Side-chain substitutions in a minibinder against a Mycoplasma uracil-DNA glycosylase

The target is a Mycoplasma protein of the uracil-DNA glycosylase family, whose members remove uracil from DNA. Its binding site consists of one helical face and several loops, many containing proline.

Target sequence: MDWPKVLIEEGQAILDSLDWNEPITPQREQVLSFFKLEPDKIKVVILGQDPYPTPEVANGWAFAVNSYAPIPASLSNIFQEIRQVQGKVYADRTLRHWIRQGVLLLNTSLTTRVHMPNSHKHIWQGFTEKVIRWLDKSQAPIWVLWGNEAKNYRRIISSQAIVDAHPSPLSFKYRRQHTFQELARLTDITW

The starting design is a 64-residue minibinder with two helices: MTELEYLKENAENIKEYFEFKDKIYKKEAKDPKATKEMIDGLRREMREVAEELMFVLKLIKKAQ

Modelled complex:
Amino acid sequence: MDWPKVLIEEGQAILDSLDWNEPITPQREQVLSFFKLEPDKIKVVILGQDPYPTPEVANGWAFAVNSYAPIPASLSNIFQEIRQVQGKVYADRTLRHWIRQGVLLLNTSLTTRVHMPNSHKHIWQGFTEKVIRWLDKSQAPIWVLWGNEAKNYRRIISSQAIVDAHPSPLSFKYRRQHTFQELARLTDITW
Amino acid sequence: MTELEYLKENAENIKEYFEFKDKIYKKEAKDPKATKEMIDGLRREMREVAEELMFVLKLIKKAQ
């Protein structure tokens, strides 16, 4: 099963409408990377908000970073939780290991202005809601919703959802997160 | 790895991330094309990272 052509066309139209004379992250060719993952291979969707606003960090996948970027604190905390559950983590900061196993790392805003988080939320919100509704109906994946912003998407999701604190240091529940323990029971994914 | 060891590793990662942003700040502060809006945005990013570090350092102190 392929992505609906109307979603591909809408995503591309939005990408083309942005003012690329302005500093925007991630790189233009990375923005729609999630379309490269085949929908019928998607087992888990982890929602993010928008890309890291610092240049050279975001790679088009939520929480993941370019191989040459330093690991952000949120991603370090995610790896810490996995290590506690599995004893070991496949600590590739690009998260390619997860993506290859059917984990969709989807930001609800696919771009942002450099150093200006949430600046493009209004541009992407309607489109990403269509993507989320379509995936939920067609593939019924396990949804992972970290933090209050992601939790609000439960209103449009009918499939199984795991809700937990955001991995940011200020909200992360050291030793009391439950996401990867639940995923270990629900999937064969090696994290 | 113990909770204290994880917290110390987190603190080191946050410090490294702050230093990365500081290098960008020094470069952008010299760039005539950098706007006040961009510089203020980066200062906010750096302040947020510093707050994260302060929080993790408090957790380390409690765990000792």

Its first helix runs from target Q80 and S76 past P70 to T54, and its second passes target H115, P169 and L170. None of these binders has been made or assayed, and all structures and binding effects are computed. Each mutant is compared with the template, the best design up to that point.

As a result of Y17->F, in the first helix, predicted affinity is gained. The ring still rests on target P70 and P72 and now also meets V57. A side chain without a hydroxyl plausibly suits this nonpolar patch better, even though binder E9 loses its salt bridge to target R83. This mutant becomes the template.

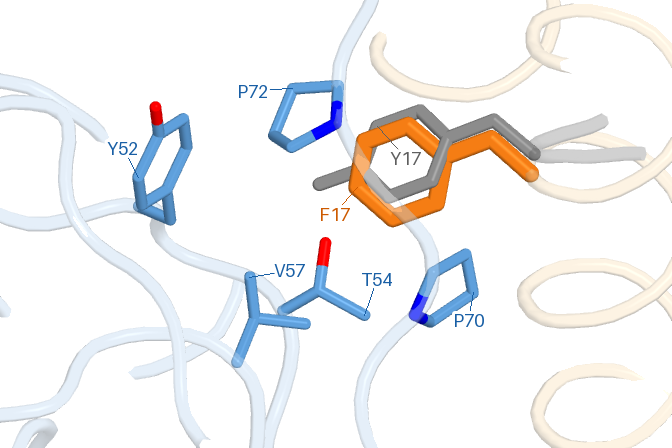
Y17->F beside target V57, P70 and P72, with the old side chain in gray, the new one in orange and target residues in blue. Only one of the repeated predictions is pictured each time, with dashes for its possible hydrogen bonds; the text counts only contacts that most of the models share.

What F20->W, G41->Y, E51->I and E52->F together do to predicted binding is weaken it greatly. In the template, binder F20 lies against target T54, V57 and P70, and binder E52 against target P169 and L170. The mutant cannot be placed reliably, so crowding by the larger rings is only a conjecture.

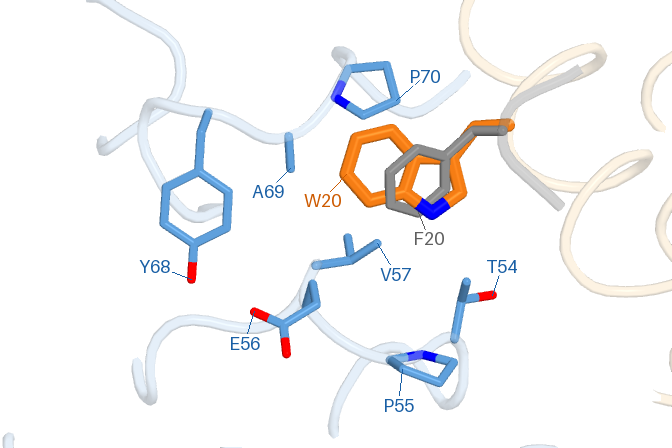
F20->W with target T54, P55, V57 and P70.

Incorporating K21->L is not expected to alter affinity appreciably. The lysine's hydrogen bond to target T54 gives way to nonpolar contact with the same residue. Threonine offers both a hydroxyl and a methyl group, which may explain why either partner serves. The template is retained.

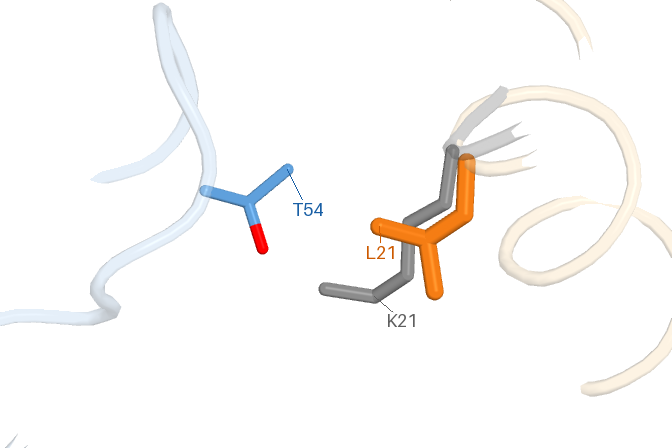
K21->L next to target T54.

The combination of N10->R, E37->I, E45->P and L59->K seems, in the model, to diminish affinity severely, and no dependable complex emerges. It replaces binder residues that hydrogen-bond to target N77 and Y174 (N10), pair with target R113 (E37), hydrogen-bond to target T54 and H115 (E45) and lean on target Y174 (L59). Proline may also distort the second helix, but no single cause is isolated.

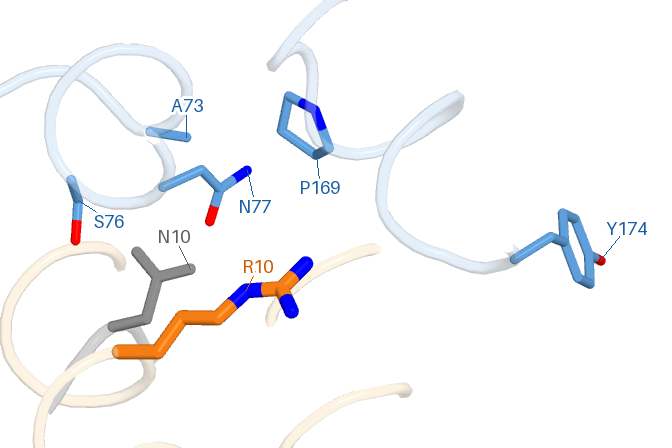
N10->R among target S76, N77 and Y174.

For this target, the set E3->D, F20->H, E37->Y and L42->V is predicted to be highly unfavorable. Binder H20 hydrogen-bonds to the backbone of target P55 but gives up packing on T54 and V57, while binder Y37 exchanges the salt bridge with target R113 for a hydrogen bond and packing. Either trade could be costly. Binder D3 has no stable contact, and V42 still touches target H115.

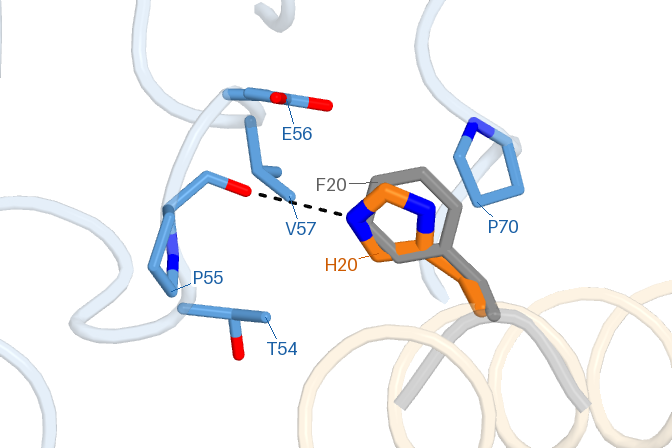
F20->H with target T54, P55, V57 and P70.

As a result of Y6->F, computed affinity is neither gained nor lost to any clear extent. The hydrogen bonds to target S76 and N77 disappear, but the ring stays against Q80 and Y174 and also packs on S76. The ring therefore appears to matter more than its hydroxyl. Y6 remains in the template.

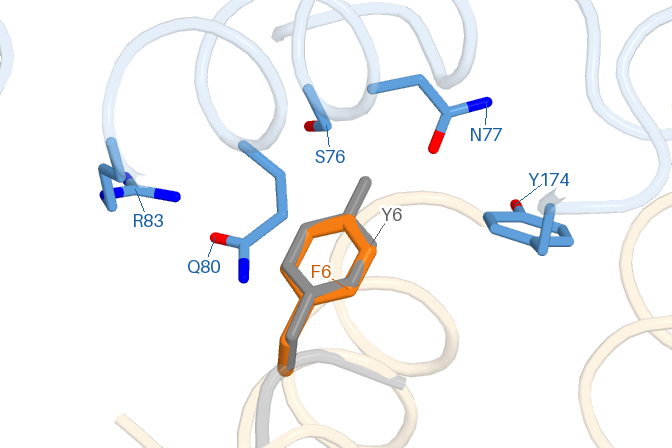
Y6->F near target S76, N77, Q80 and Y174.

What M1->Q, N10->Y, E28->D and L42->Y do to modelled binding is weaken it sharply. Binder Y10 spreads over target A73, S76, N77 and L170 without the asparagine's hydrogen bonds, and binder L7 and I14 lose their contacts. Binder D28 and Y42 still reach target H115, and Q1 gains a hydrogen bond to target R83. A bulky ring at position 10 may displace the helix, although it is not examined alone.

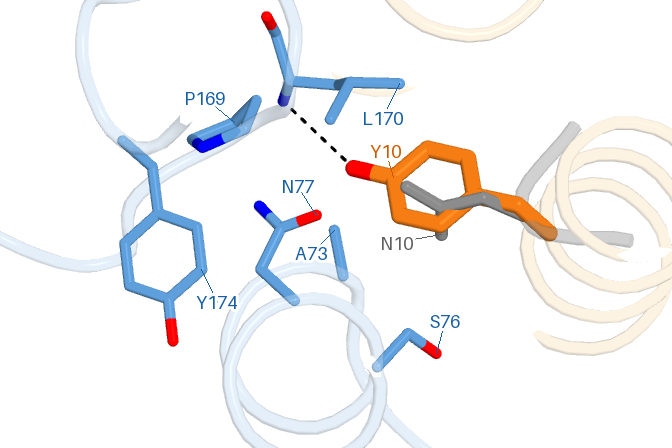
N10->Y with target A73, S76, N77 and L170.

Incorporating F20->Y is predicted to reduce affinity. The ring keeps its contacts with target T54, V57 and P70 and adds a hydrogen bond to the P55 backbone, yet binder L7 and F55 both leave target Y174. In this template, accommodating the hydroxyl may shift the binder at the expense of distant packing.

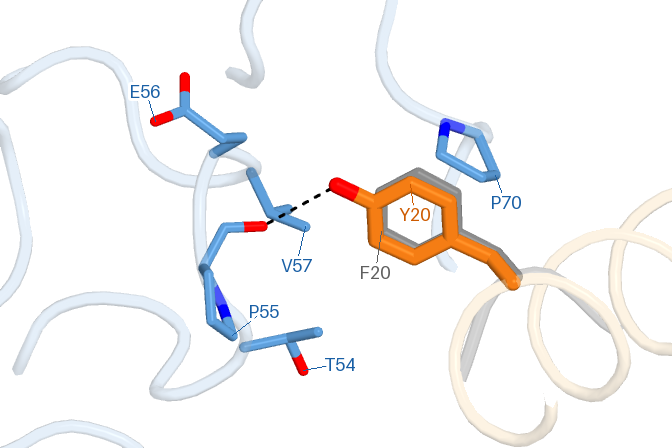
F20->Y against target T54, P55, V57 and P70.

Together, K21->Q, I24->W, G41->N and E51->M seem to diminish computed affinity. Binder W24 covers target T54, P55 and E56, and binder N41 bonds to the backbone of target H115, while M51 has no lasting contact. The hydrogen bond from position 21 to target T54 is lost, as is the salt bridge between binder E37 and target R113. The new contacts apparently fail to compensate.

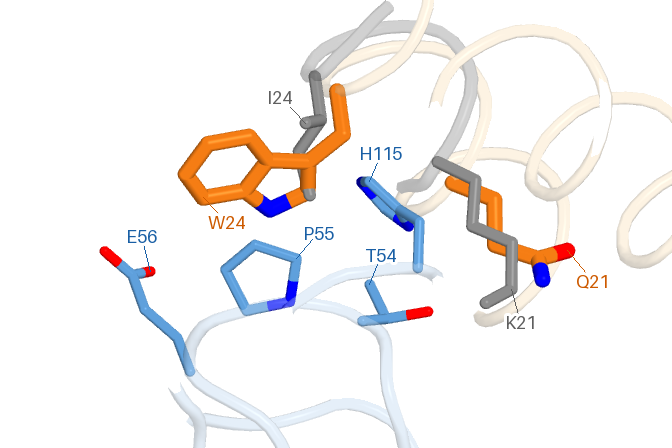
I24->W and K21->Q near target T54, P55 and E56.

The substitution E45->V, in the second helix, is predicted to be strongly unfavorable. The glutamate packs on target P53 and H115 and hydrogen-bonds to T54 and H115, bridging two loops. Valine is short and nonpolar and only grazes these residues, which suggests that the position needs both reach and a hydrogen-bond acceptor.

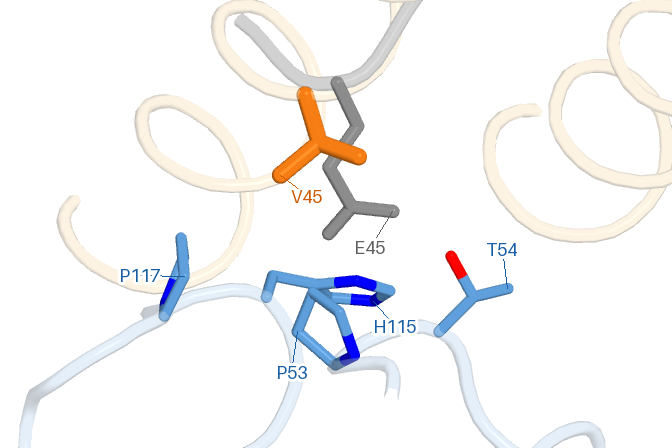
E45->V with target P53, T54, H115 and P117.

As a result of F20->I, a great deal of predicted affinity is lost, and the binder finds no well-defined position. Since this is the only change, hydrophobicity alone evidently does not suffice. A branched side chain probably cannot cover target T54, V57 and P70 as a flat ring does.

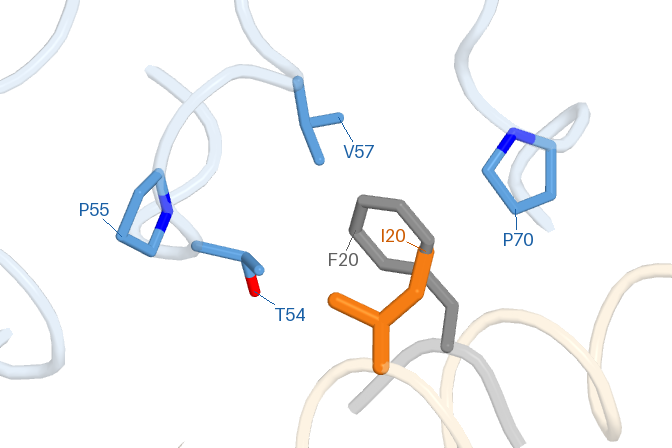
F20->I beside target T54, V57 and P70.

What E9->W does to predicted binding is leave it essentially as is. The glutamate is only marginally in touch with target R83 in this template, and tryptophan settles against target S76 instead. The position seems tolerant, but the added bulk brings no clear benefit and is not kept.

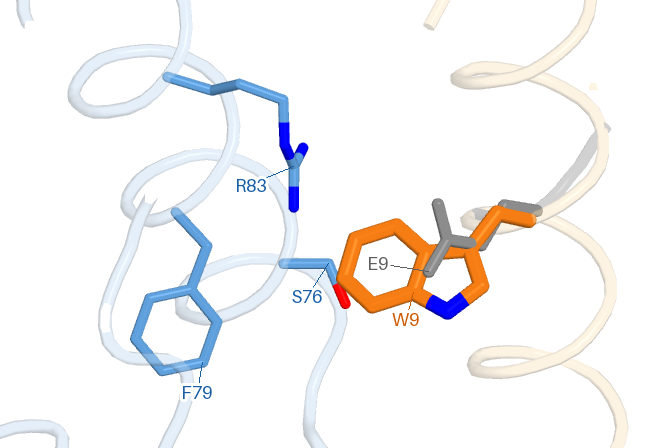
E9->W near target S76, F79 and R83.

Incorporating L7->R, N13->M, E51->D and E52->N is expected to reduce affinity. Binder R7 abandons target Y174, binder M13 lacks the hydrogen bond to target S76, and binder N52 keeps target P169 but not L170. Binder D51 makes no sustained contact. The cost may be spread over several of these losses.

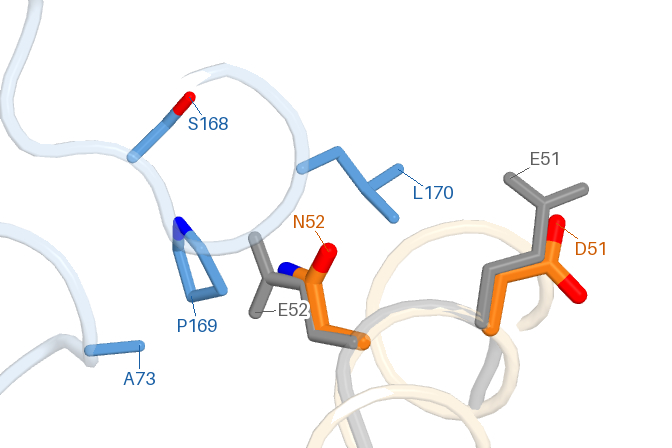
E52->N and E51->D near target P169 and L170.

The substitution F55->L seems to leave modelled affinity intact. Leucine stays on target Y174 and touches P169 in place of L170, so a smaller nonpolar side chain appears adequate here. The template keeps F55.

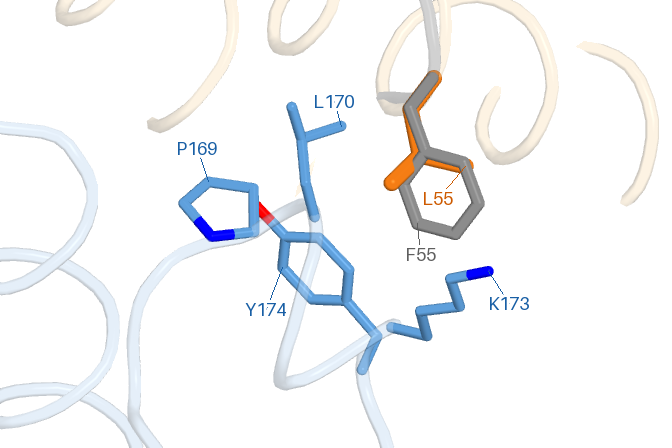
F55->L with target P169, L170 and Y174.

The combination of N13->H, E16->Q, K21->L and E51->M is predicted to be favorable. Binder H13 preserves the hydrogen bond to target S76 and adds packing on I71 and S76, while binder L21 rests on target T54. Binder Q16 and M51 only brush the target, and binder E9 regains its salt bridge with target R83. The histidine is a plausible contributor, but the gain belongs to the group, which is carried forward as the template.

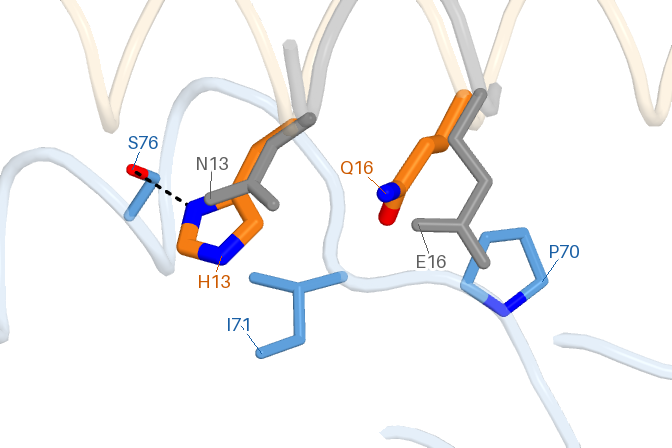
N13->H and E16->Q beside target P70, I71 and S76.

As a result of H13->N, F20->Y, L42->A and F55->V, predicted affinity is about unchanged. Binder N13 retains contact with target I71 and S76, A42 with target H115, and V55 with target P169. Binder Y20 again bonds to the backbone of target P55, this time without a net penalty, so its effect may depend on context. Histidine at position 13 likewise appears replaceable. The template stands.

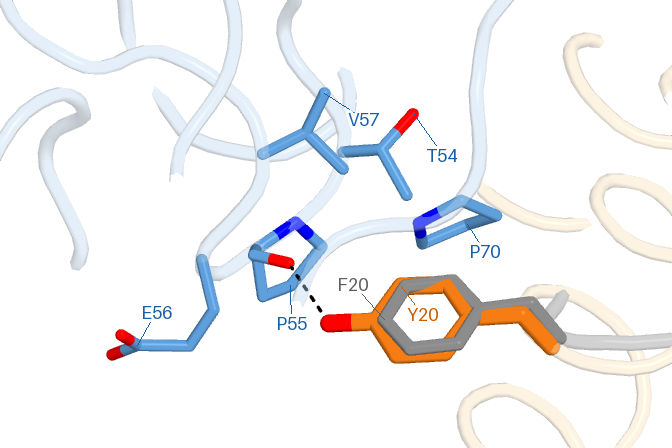
F20->Y with target T54, P55 and P70.

What E3->L, H13->F, F20->I and M38->Y do to computed binding is weaken it drastically, leaving no credible complex. F20->I, already damaging alone, could account for this. However, binder L3 cannot keep the template's salt bridge to target R175, F13 cannot hydrogen-bond to target S76 through its side chain, and Y38 replaces a methionine lying against target P23 and H115.

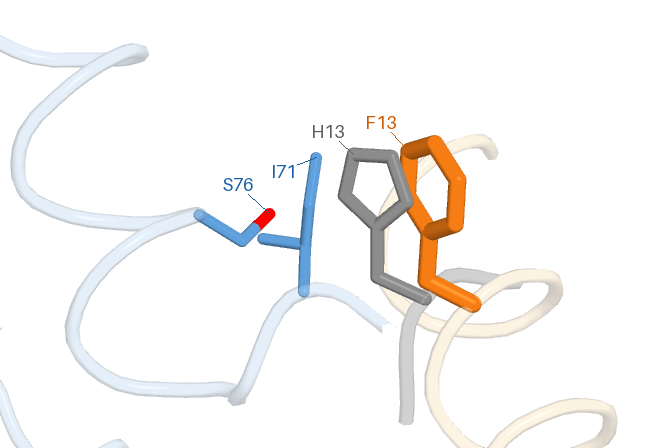
H13->F near target I71 and S76, with the mutant superimposed on the template's pose.

Incorporating L42->F is predicted to reduce affinity. The ring packs on target H115 as leucine does, but binder M38 loses its contact with H115 and binder E45 its packing on target P53. The larger side chain probably crowds its neighbors, and the template keeps leucine.

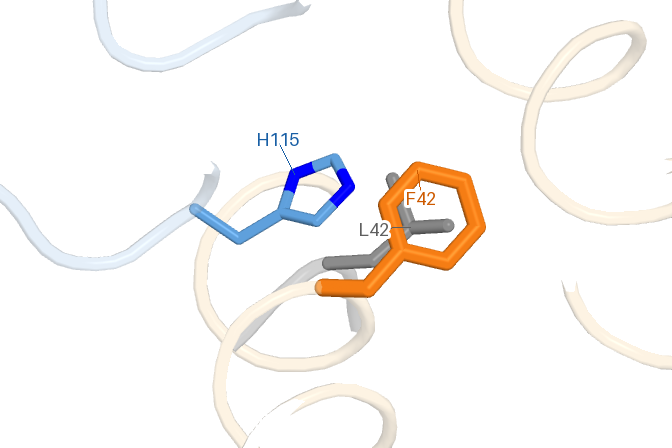
L42->F against target H115.

The best design overall carries Y17->F together with N13->H, E16->Q, K21->L and E51->M. It is predicted to bind far better than the starting design, through a confidently modelled interface.

Final sequence: MTELEYLKENAEHIKQFFEFLDKIYKKEAKDPKATKEMIDGLRREMREVAMELMFVLKLIKKAQ

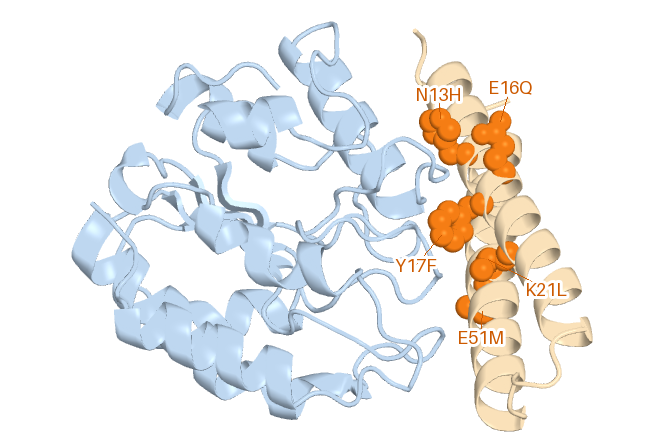
The final complex, with the target in pale blue, the binder in pale orange and side chains that differ from the start as orange spheres.

For this target, the predictions favor phenylalanine at binder positions 17 and 20, over the patch formed by target T54, V57, P70 and P72, and glutamate at binder position 45, bridging target T54 and H115. These preferences rest on single substitutions. With less certainty, they favor a compact polar residue at position 10 for target S76, N77 and Y174, histidine or asparagine at 13 for target S76, glutamate at 37 for target R113, and leucine at 7 and 59 for target Y174.

Binder position 6 accepts tyrosine or phenylalanine, 55 accepts smaller nonpolar residues, and 9 and 21 allow quite different chemistries. The predictions argue against isoleucine at 20, valine at 45 and a bulky ring at 42. They also discourage new hydrogen bonds that come at the price of established packing.